The target is thioredoxin from Clostridium.

Target sequence: MVKDIFDSNFKEEVLECDKPVVVEFFATWCPHCKALAPVLEKVSEETEGVKFVRMDIDQNLESVRRFNIESTPTLIIFENGEIVDANIGFLPRRQLVDFIQANI

Starting binder sequence: DEERRRRRRRREERLRRLERRAARFDERLSAYLRWRRSGDPDDPEANPFHGISDAMLLAIRESHTRELARAQAQ

Predicted structure:
Amino acid sequence: MVKDIFDSNFKEEVLECDKPVVVEFFATWCPHCKALAPVLEKVSEETEGVKFVRMDIDQNLESVRRFNIESTPTLIIFENGEIVDANIGFLPRRQLVDFIQANI
Amino acid sequence: DEERRRRRRRREERLRRLERRAARFDERLSAYLRWRRSGDPDDPEANPFHGISDAMLLAIRESHTRELARAQAQ
């Protein structure tokens, strides 16, 4: 399950989370984001011990500026309140799993 | 005793995980620096960090350094 989060709860949902957190920065108008959505949802249901959230770049300007998000989709993995890896662009399922597993 | 052995095992596992993550990232970063030095502008997709800013790469590397330092101090 990939939950929509916002600047107002980013600290609670991501920085203060005890599990690794995969954050997708997306836009509703972005074709690659639309292609990634079902893939990310499926992987989120199959991956234990990892929290999945997403942030609409048009609604979360503070985080976009903070993390210098220049394109979508962008995946950032956080652990213990710190960024530990990132990926820019669409990933097919196997590569998404590999990216996540390398960082947990 | 068994509790002490369990804590040591968990600590060693965490250290190994963090070391592997940092090493994997450093290998990608080394490949990126070689790509930049080669000066092949006709193949930007050969960049192992395609689309990722230098600022983000630095932040990730610094995070790995801090994680390792904290884990080793324990």
């Amino acid at each position: 399950m990939v939950k929509d989060i916002f600047d107002s709860n980013f600290k609670e949902e991501v920085l203060e989370c005890d599990k690794p957190v995969v954050v997708e920065f997306f836009a509703t108008w972005c074709p690659h984001c639309k292609a990634l959505a079902p893939v990310l949802e499926k992987v989120s249901e199959e991956t234990e011990g990892v929290k999945f959230v997403r942030m609409d770049i048009d609604q979360n300007l503070e985080s976009v500026r903070r993390f210098n998000i220049e394109s979508t989709p962008t995946l950032i993995i956080f652990e213990n309140g710190e960024i530990v890896d990132a990926n820019i662009g669409f990933l097919p399922r196997r590569q998404l799993v590999d990216f996540i597993q390398a960082n947990i | 005793d068994e509790e002490r052995r369990r804590r040591r095992r968990r600590r060693e596992e965490r250290l190994r995980r963090l070391e592997r993550r940092a090493a994997r990232f450093d290998e990608r970063l080394s490949a990126y620096l070689r790509w930049r030095r080669s000066g092949d502008p006709d193949d930007p997709e050969a960049n192992p960090f395609h689309g990722i800013s230098d600022a983000m790469l630095l932040a990730i590397r610094e995070s790995h350094t801090r994680e390792l330092a904290r884990a080793q101090a324990q």

All structures and outcomes here are computed rather than measured, with each change in binding reflecting how a model rates the variant's predicted interface.

What does R66A+R70L do to the starting binder, in which both arginines reach from helix 2 to form salt bridges with target E82?

Predicted affinity falls, and the starting sequence remains the working design. The model cannot place the variant with confidence. Neither alanine nor leucine can pair with a carboxylate, so lost charge attraction is a likely cause.

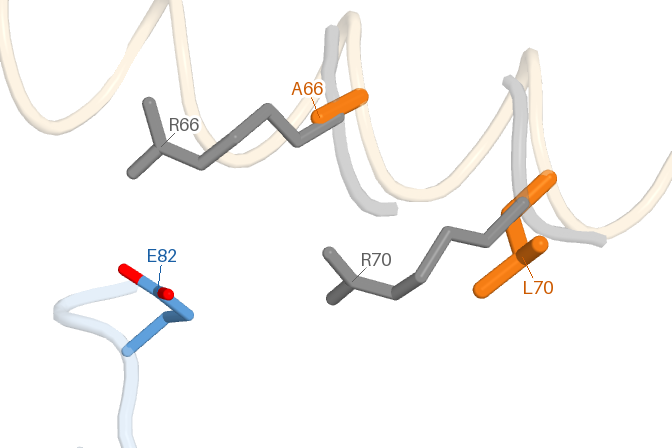
R66A+R70L is shown with target E82, with old side chains in gray, new ones in orange and target residues in blue. Throughout, dashed lines are the polar contacts of just the one model drawn; the discussion ignores those that don't recur across predictions.

Binder E67, in helix 2, sits near another negative charge, target E82. How does E67H fare?

It is predicted to boost binding and becomes the working design. H67 hydrogen-bonds to target N80 and the backbone of E79, and rests against both residues and E82. Binder R66 also settles against E82. The gain probably comes from replacing repulsion with a ring that can hydrogen-bond.

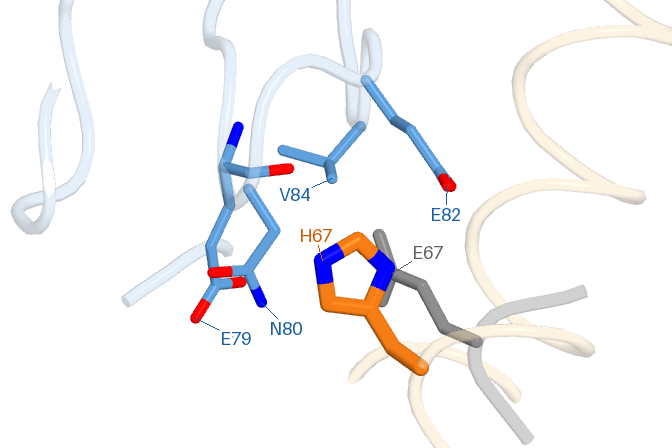
E67H is shown with target E79, N80, E82 and V84.

In binder helix 1, R21 forms a salt bridge with target E79, touches V84 and N103, and hydrogen-bonds to the N103 backbone. In helix 2, H64 lies against target V84 and hydrogen-bonds to its backbone. What follows from R21H+H64Y?

The variant ranks far worse, with no reliable binding position. Histidine probably lacks the reach and charge of R21, and tyrosine may crowd the target's strand, but either mutation could be responsible.

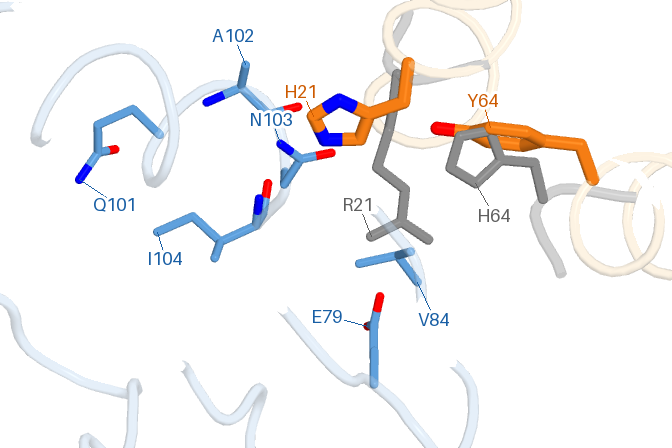
R21H+H64Y is overlaid on the working design's pose, with target E79, V84 and Q101 through I104.

What about R24M+R66Y, given that binder R24, in helix 1, leans on target A102, while R66 touches and charge-pairs with target E82?

Predicted affinity falls sharply, and the arrangement of the complex becomes uncertain. Tyrosine cannot preserve the salt bridge, which may explain the drop, although M24 could contribute.

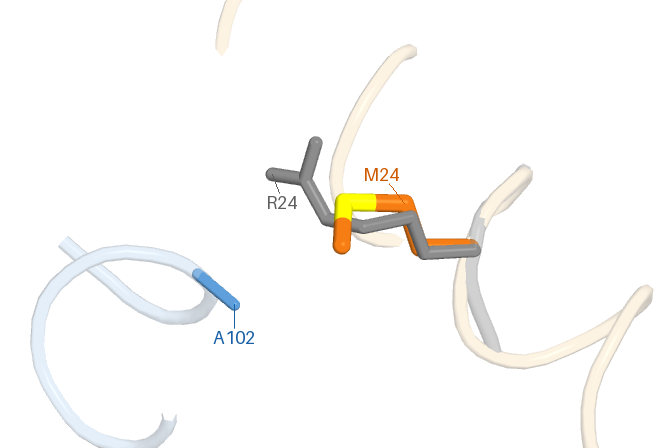
R24M is shown with target A102.

Binder H67 contacts target E79, N80 and E82. How does H67K compare?

Lysine is predicted to bind worse, so histidine stays. K67 keeps the backbone hydrogen bond to target E79, forms salt bridges with E79 and E82, and touches V84, but gives up N80. Binder M56 gains contact with target I76, while binder R21 and H64 lose their packing against V84, and R66 against E82. The added salt bridges apparently do not make up for the disturbed fit.

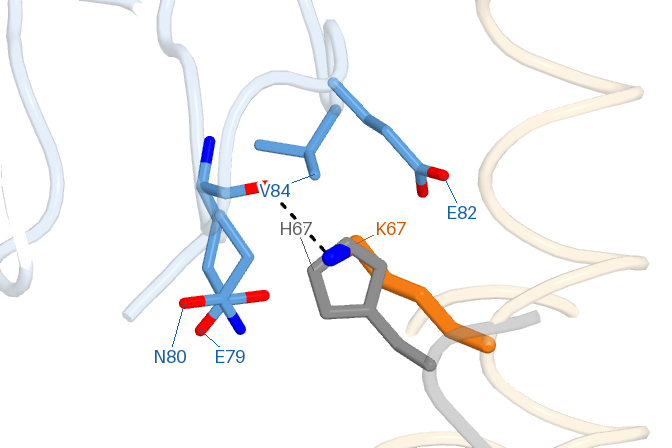
H67K is shown with target E79, N80, E82 and V84.

In the binder's loop, H50 grazes target I88, and I52 nestles against target A86 and I88. What is the effect of H50G+I52V?

The pair ranks better and joins the working design. G50 still only brushes I88, and V52 keeps the same hydrophobic partners, so the contacts do not explain the gain. Smaller side chains may let the loop sit more comfortably.

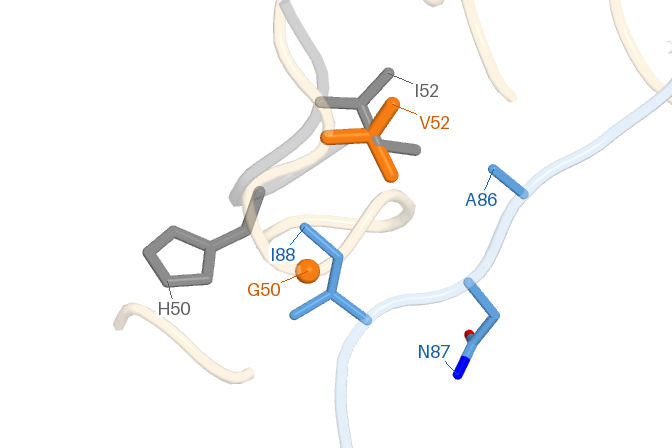
H50G+I52V is shown with target A86, N87 and I88.

Binder F25, in helix 1, has no lasting target contact; I60, in helix 2, covers target I83, V84 and D85; and R66 pairs with target E82. How does F25Y+I60H+R66Y turn out?

It is predicted to be strongly deleterious, and the model finds no convincing complex. A polar ring probably suits the largely hydrophobic patch less well than isoleucine, but the R66 salt bridge is also removed, so the cause is unresolved.

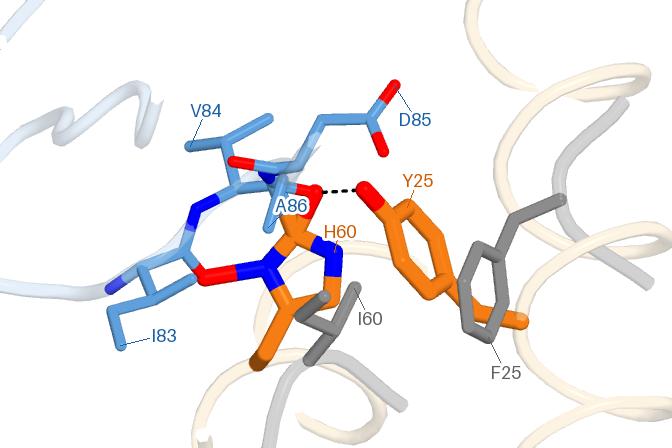
I60H and F25Y are shown with target I83, V84, D85 and A86.

What happens with L18Y+R66I, where binder L18, in helix 1, only skims target E79 and R66 is paired with target E82?

This trial is predicted to diminish binding. Y18 gains packing and a hydrogen bond with E79, but I66 hardly reaches E82, which also loses its hydrogen bond with binder S63 and its salt bridge with binder R70. Those losses plausibly outweigh the new contact.

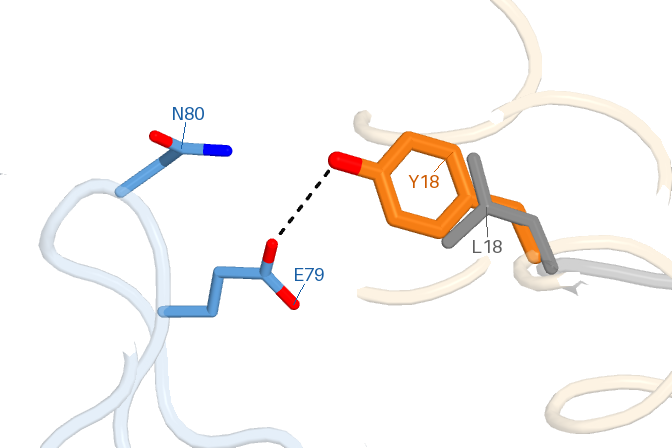
L18Y is shown with target E79 and N80.

Binder R24 touches target A102, loop residue P41 makes no consistent contact, and S63, in helix 2, hydrogen-bonds to target E82 and the I83 backbone. What does R24H+P41A+S63V bring?

Predicted affinity rises, and all three mutations are carried forward. H24 still meets A102, A41 stays clear of the target, and V63 trades hydrogen bonds for packing against E82. Binder R28 and V52 now engage target N87, and binder F49 forms a backbone-to-backbone hydrogen bond with target I88. Meanwhile, binder R21 and H67 lose their hydrogen bonds to the target's backbone, and R66 lies less snugly against E82. Closer engagement around N87 and I88 may explain the gain, though no single mutation can be credited.

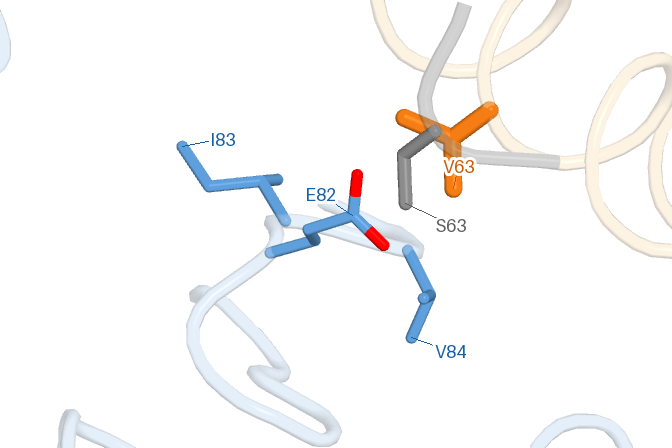
S63V is shown with target E82, I83 and V84.

Binder loop residue G51 lightly touches target I88, and R66 retains its salt bridge with target E82. Where does G51W+R66K land?

It ranks far worse, with no dependable docking. Tryptophan may be too bulky for the loop, or lysine may keep the charge without reproducing arginine's reach and hydrogen bonding.

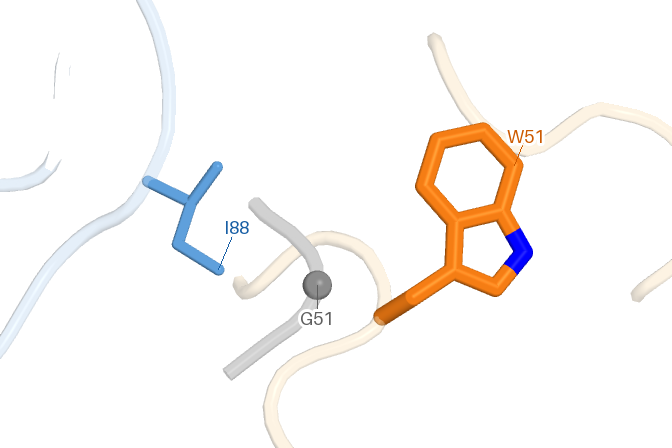
G51W is overlaid on the working design's pose, with target I88.

Binder F49 hydrogen-bonds to target I88 through the backbone of both residues. What does F49E do?

The mutation is predicted to be deleterious. E49 holds no stable target contact, binder R28 and V52 let go of target N87, and binder H24 leaves target A102. Although the lost bond uses backbone atoms, the hydrophobic ring may help hold the loop where that bond can form.

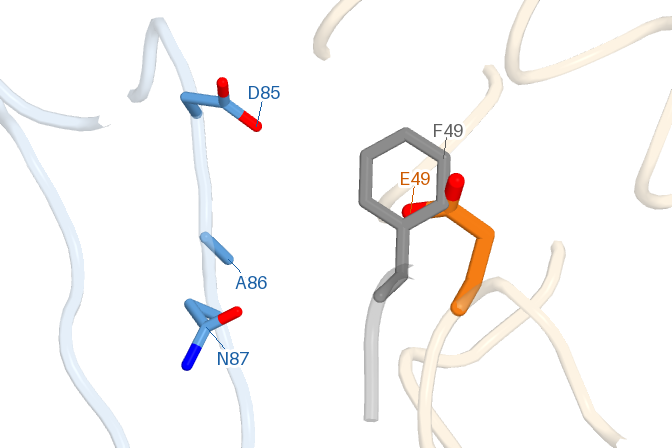
F49E is shown with target D85, A86 and N87.

How does R21N+G50M fare, when binder R21 contacts target E79, V84 and N103, and binder G50 just brushes target N87 and I88?

Predicted binding is much worse, and the binder's placement is in doubt. Asparagine is short and uncharged, so it cannot replace the E79 salt bridge. That loss is a plausible cause, as is a loop less flexible without glycine.

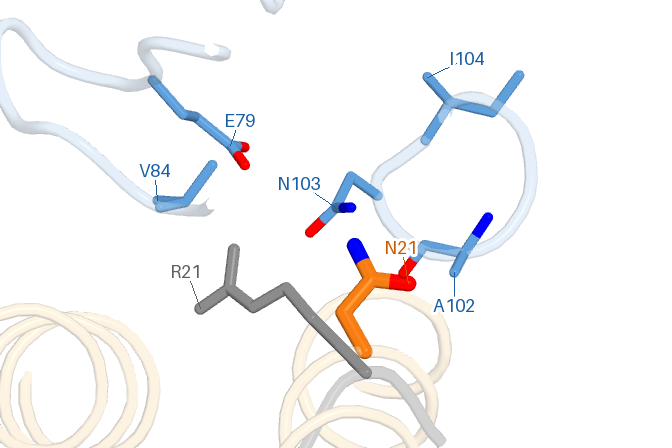
R21N is shown with target E79, V84, A102, N103 and I104.

Binder R17, in helix 1, forms a salt bridge with target E79 and lies against I104, while binder F49 bonds to target I88 and G51 grazes it. What comes of R17F+F49M+G51P?

Predicted affinity falls steeply. F17 touches target N103 and I104 but loses the salt bridge, and M49 loses the backbone bond. P51 meets target S71 and binder I60 gains target A86, yet binder V52 leaves A86 and N87, and binder R28 releases N87. The new nonpolar contacts seem a poor exchange for the charge pair and the loop's grip.

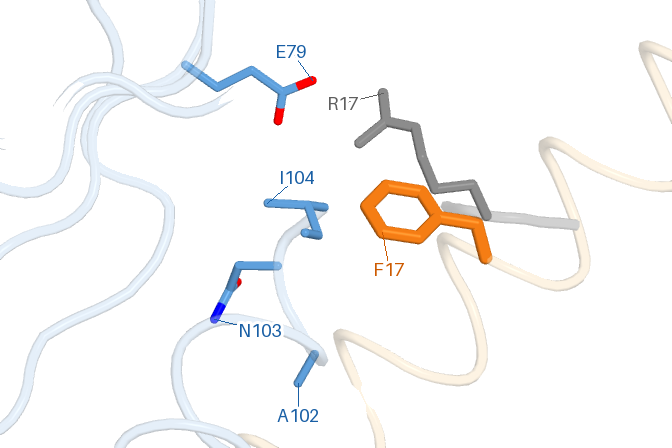
R17F is shown with target E79, A102, N103 and I104.

Binder F25 now has a glancing contact with target D85, and R66 still pairs with target E82. What is the result of F25Y+R66M?

The variant ranks far worse and cannot be positioned reliably. Methionine is long but uncharged, again pointing toward the lost salt bridge. However, F25Y also appeared in an earlier steep drop and may carry its own cost.

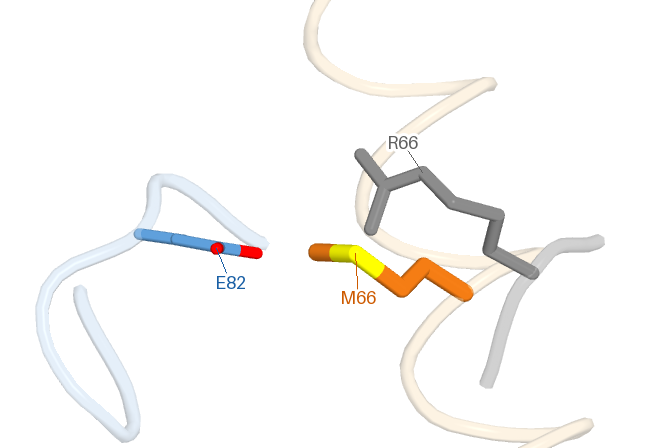
R66M is shown with target E82.

Neither R61 nor Q72, both in binder helix 2, keeps a regular contact with the target. What does R61K+Q72R do?

It is predicted to bind better and becomes the working design. Neither new side chain engages the target, so contacts offer no explanation. Added positive charge near an acidic surface might help indirectly.

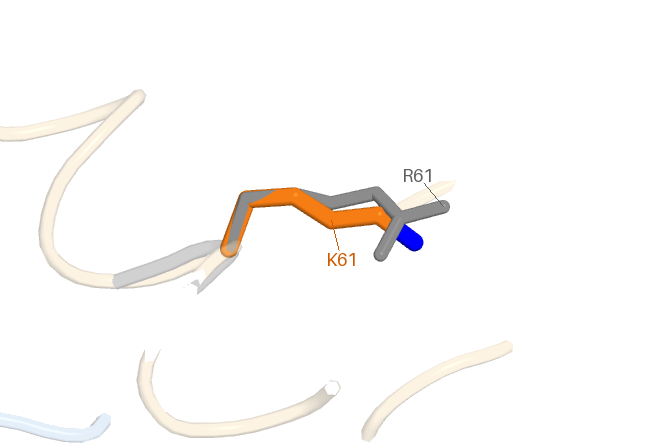
R61K is shown, with no target residue close enough to be drawn.

What happens with R17D+F25M, given binder R17's contacts with target E79 and I104, and binder F25's light touch on target D85?

The pair is predicted to diminish binding greatly and is not kept. No trustworthy complex emerges. Aspartate would probably repel E79, and losing the F25 ring could also disturb the binder's own packing.

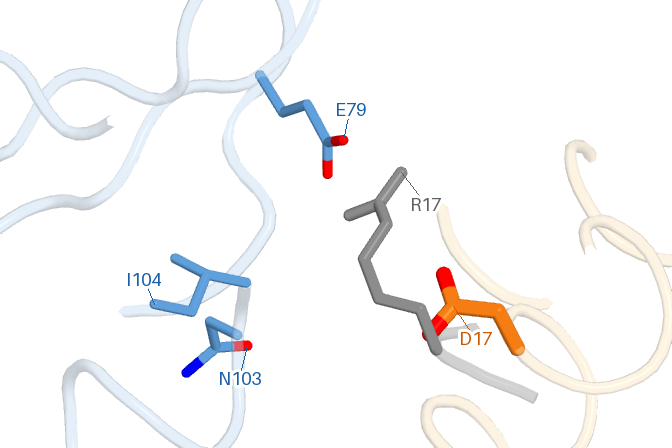
R17D is shown with target E79, N103 and I104.

The best design overall carries R24H+P41A+H50G+I52V+R61K+S63V+E67H+Q72R. It ranks far better than the starting binder, and its interface is predicted with confidence.

Final binder sequence: DEERRRRRRRREERLRRLERRAAHFDERLSAYLRWRRSGDADDPEANPFGGVSDAMLLAIKEVHTRHLARARAQ

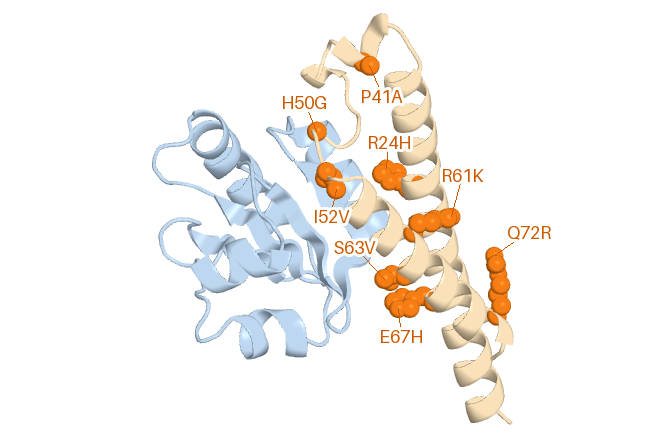
The final complex is shown with the target in pale blue, the binder in pale orange and side chains that differ from the start as orange spheres.

The predictions favor a binder that follows the target's strand from E82 to I88 and meets the acidic residues with arginines: R17 and R21 for target E79, R28 for D85, and R66 for E82. Every variant replacing R17, R21 or R66 ranks worse, though each carries other mutations too. At binder position 67, also near E82, histidine is favored over both glutamate and lysine.

Along the strand, the favored design places hydrophobic V52, I60 and V63 against the target, while binder H64 and F49 hydrogen-bond to the backbone of target V84 and I88. Binder H24 rests on target A102. The predictions favor keeping phenylalanine at binder position 49 and, less certainly, at 25, with glycines at 50 and 51. They argue against acidic side chains at binder positions 17, 49 and 67, and against trading the arginine salt bridges for extra packing.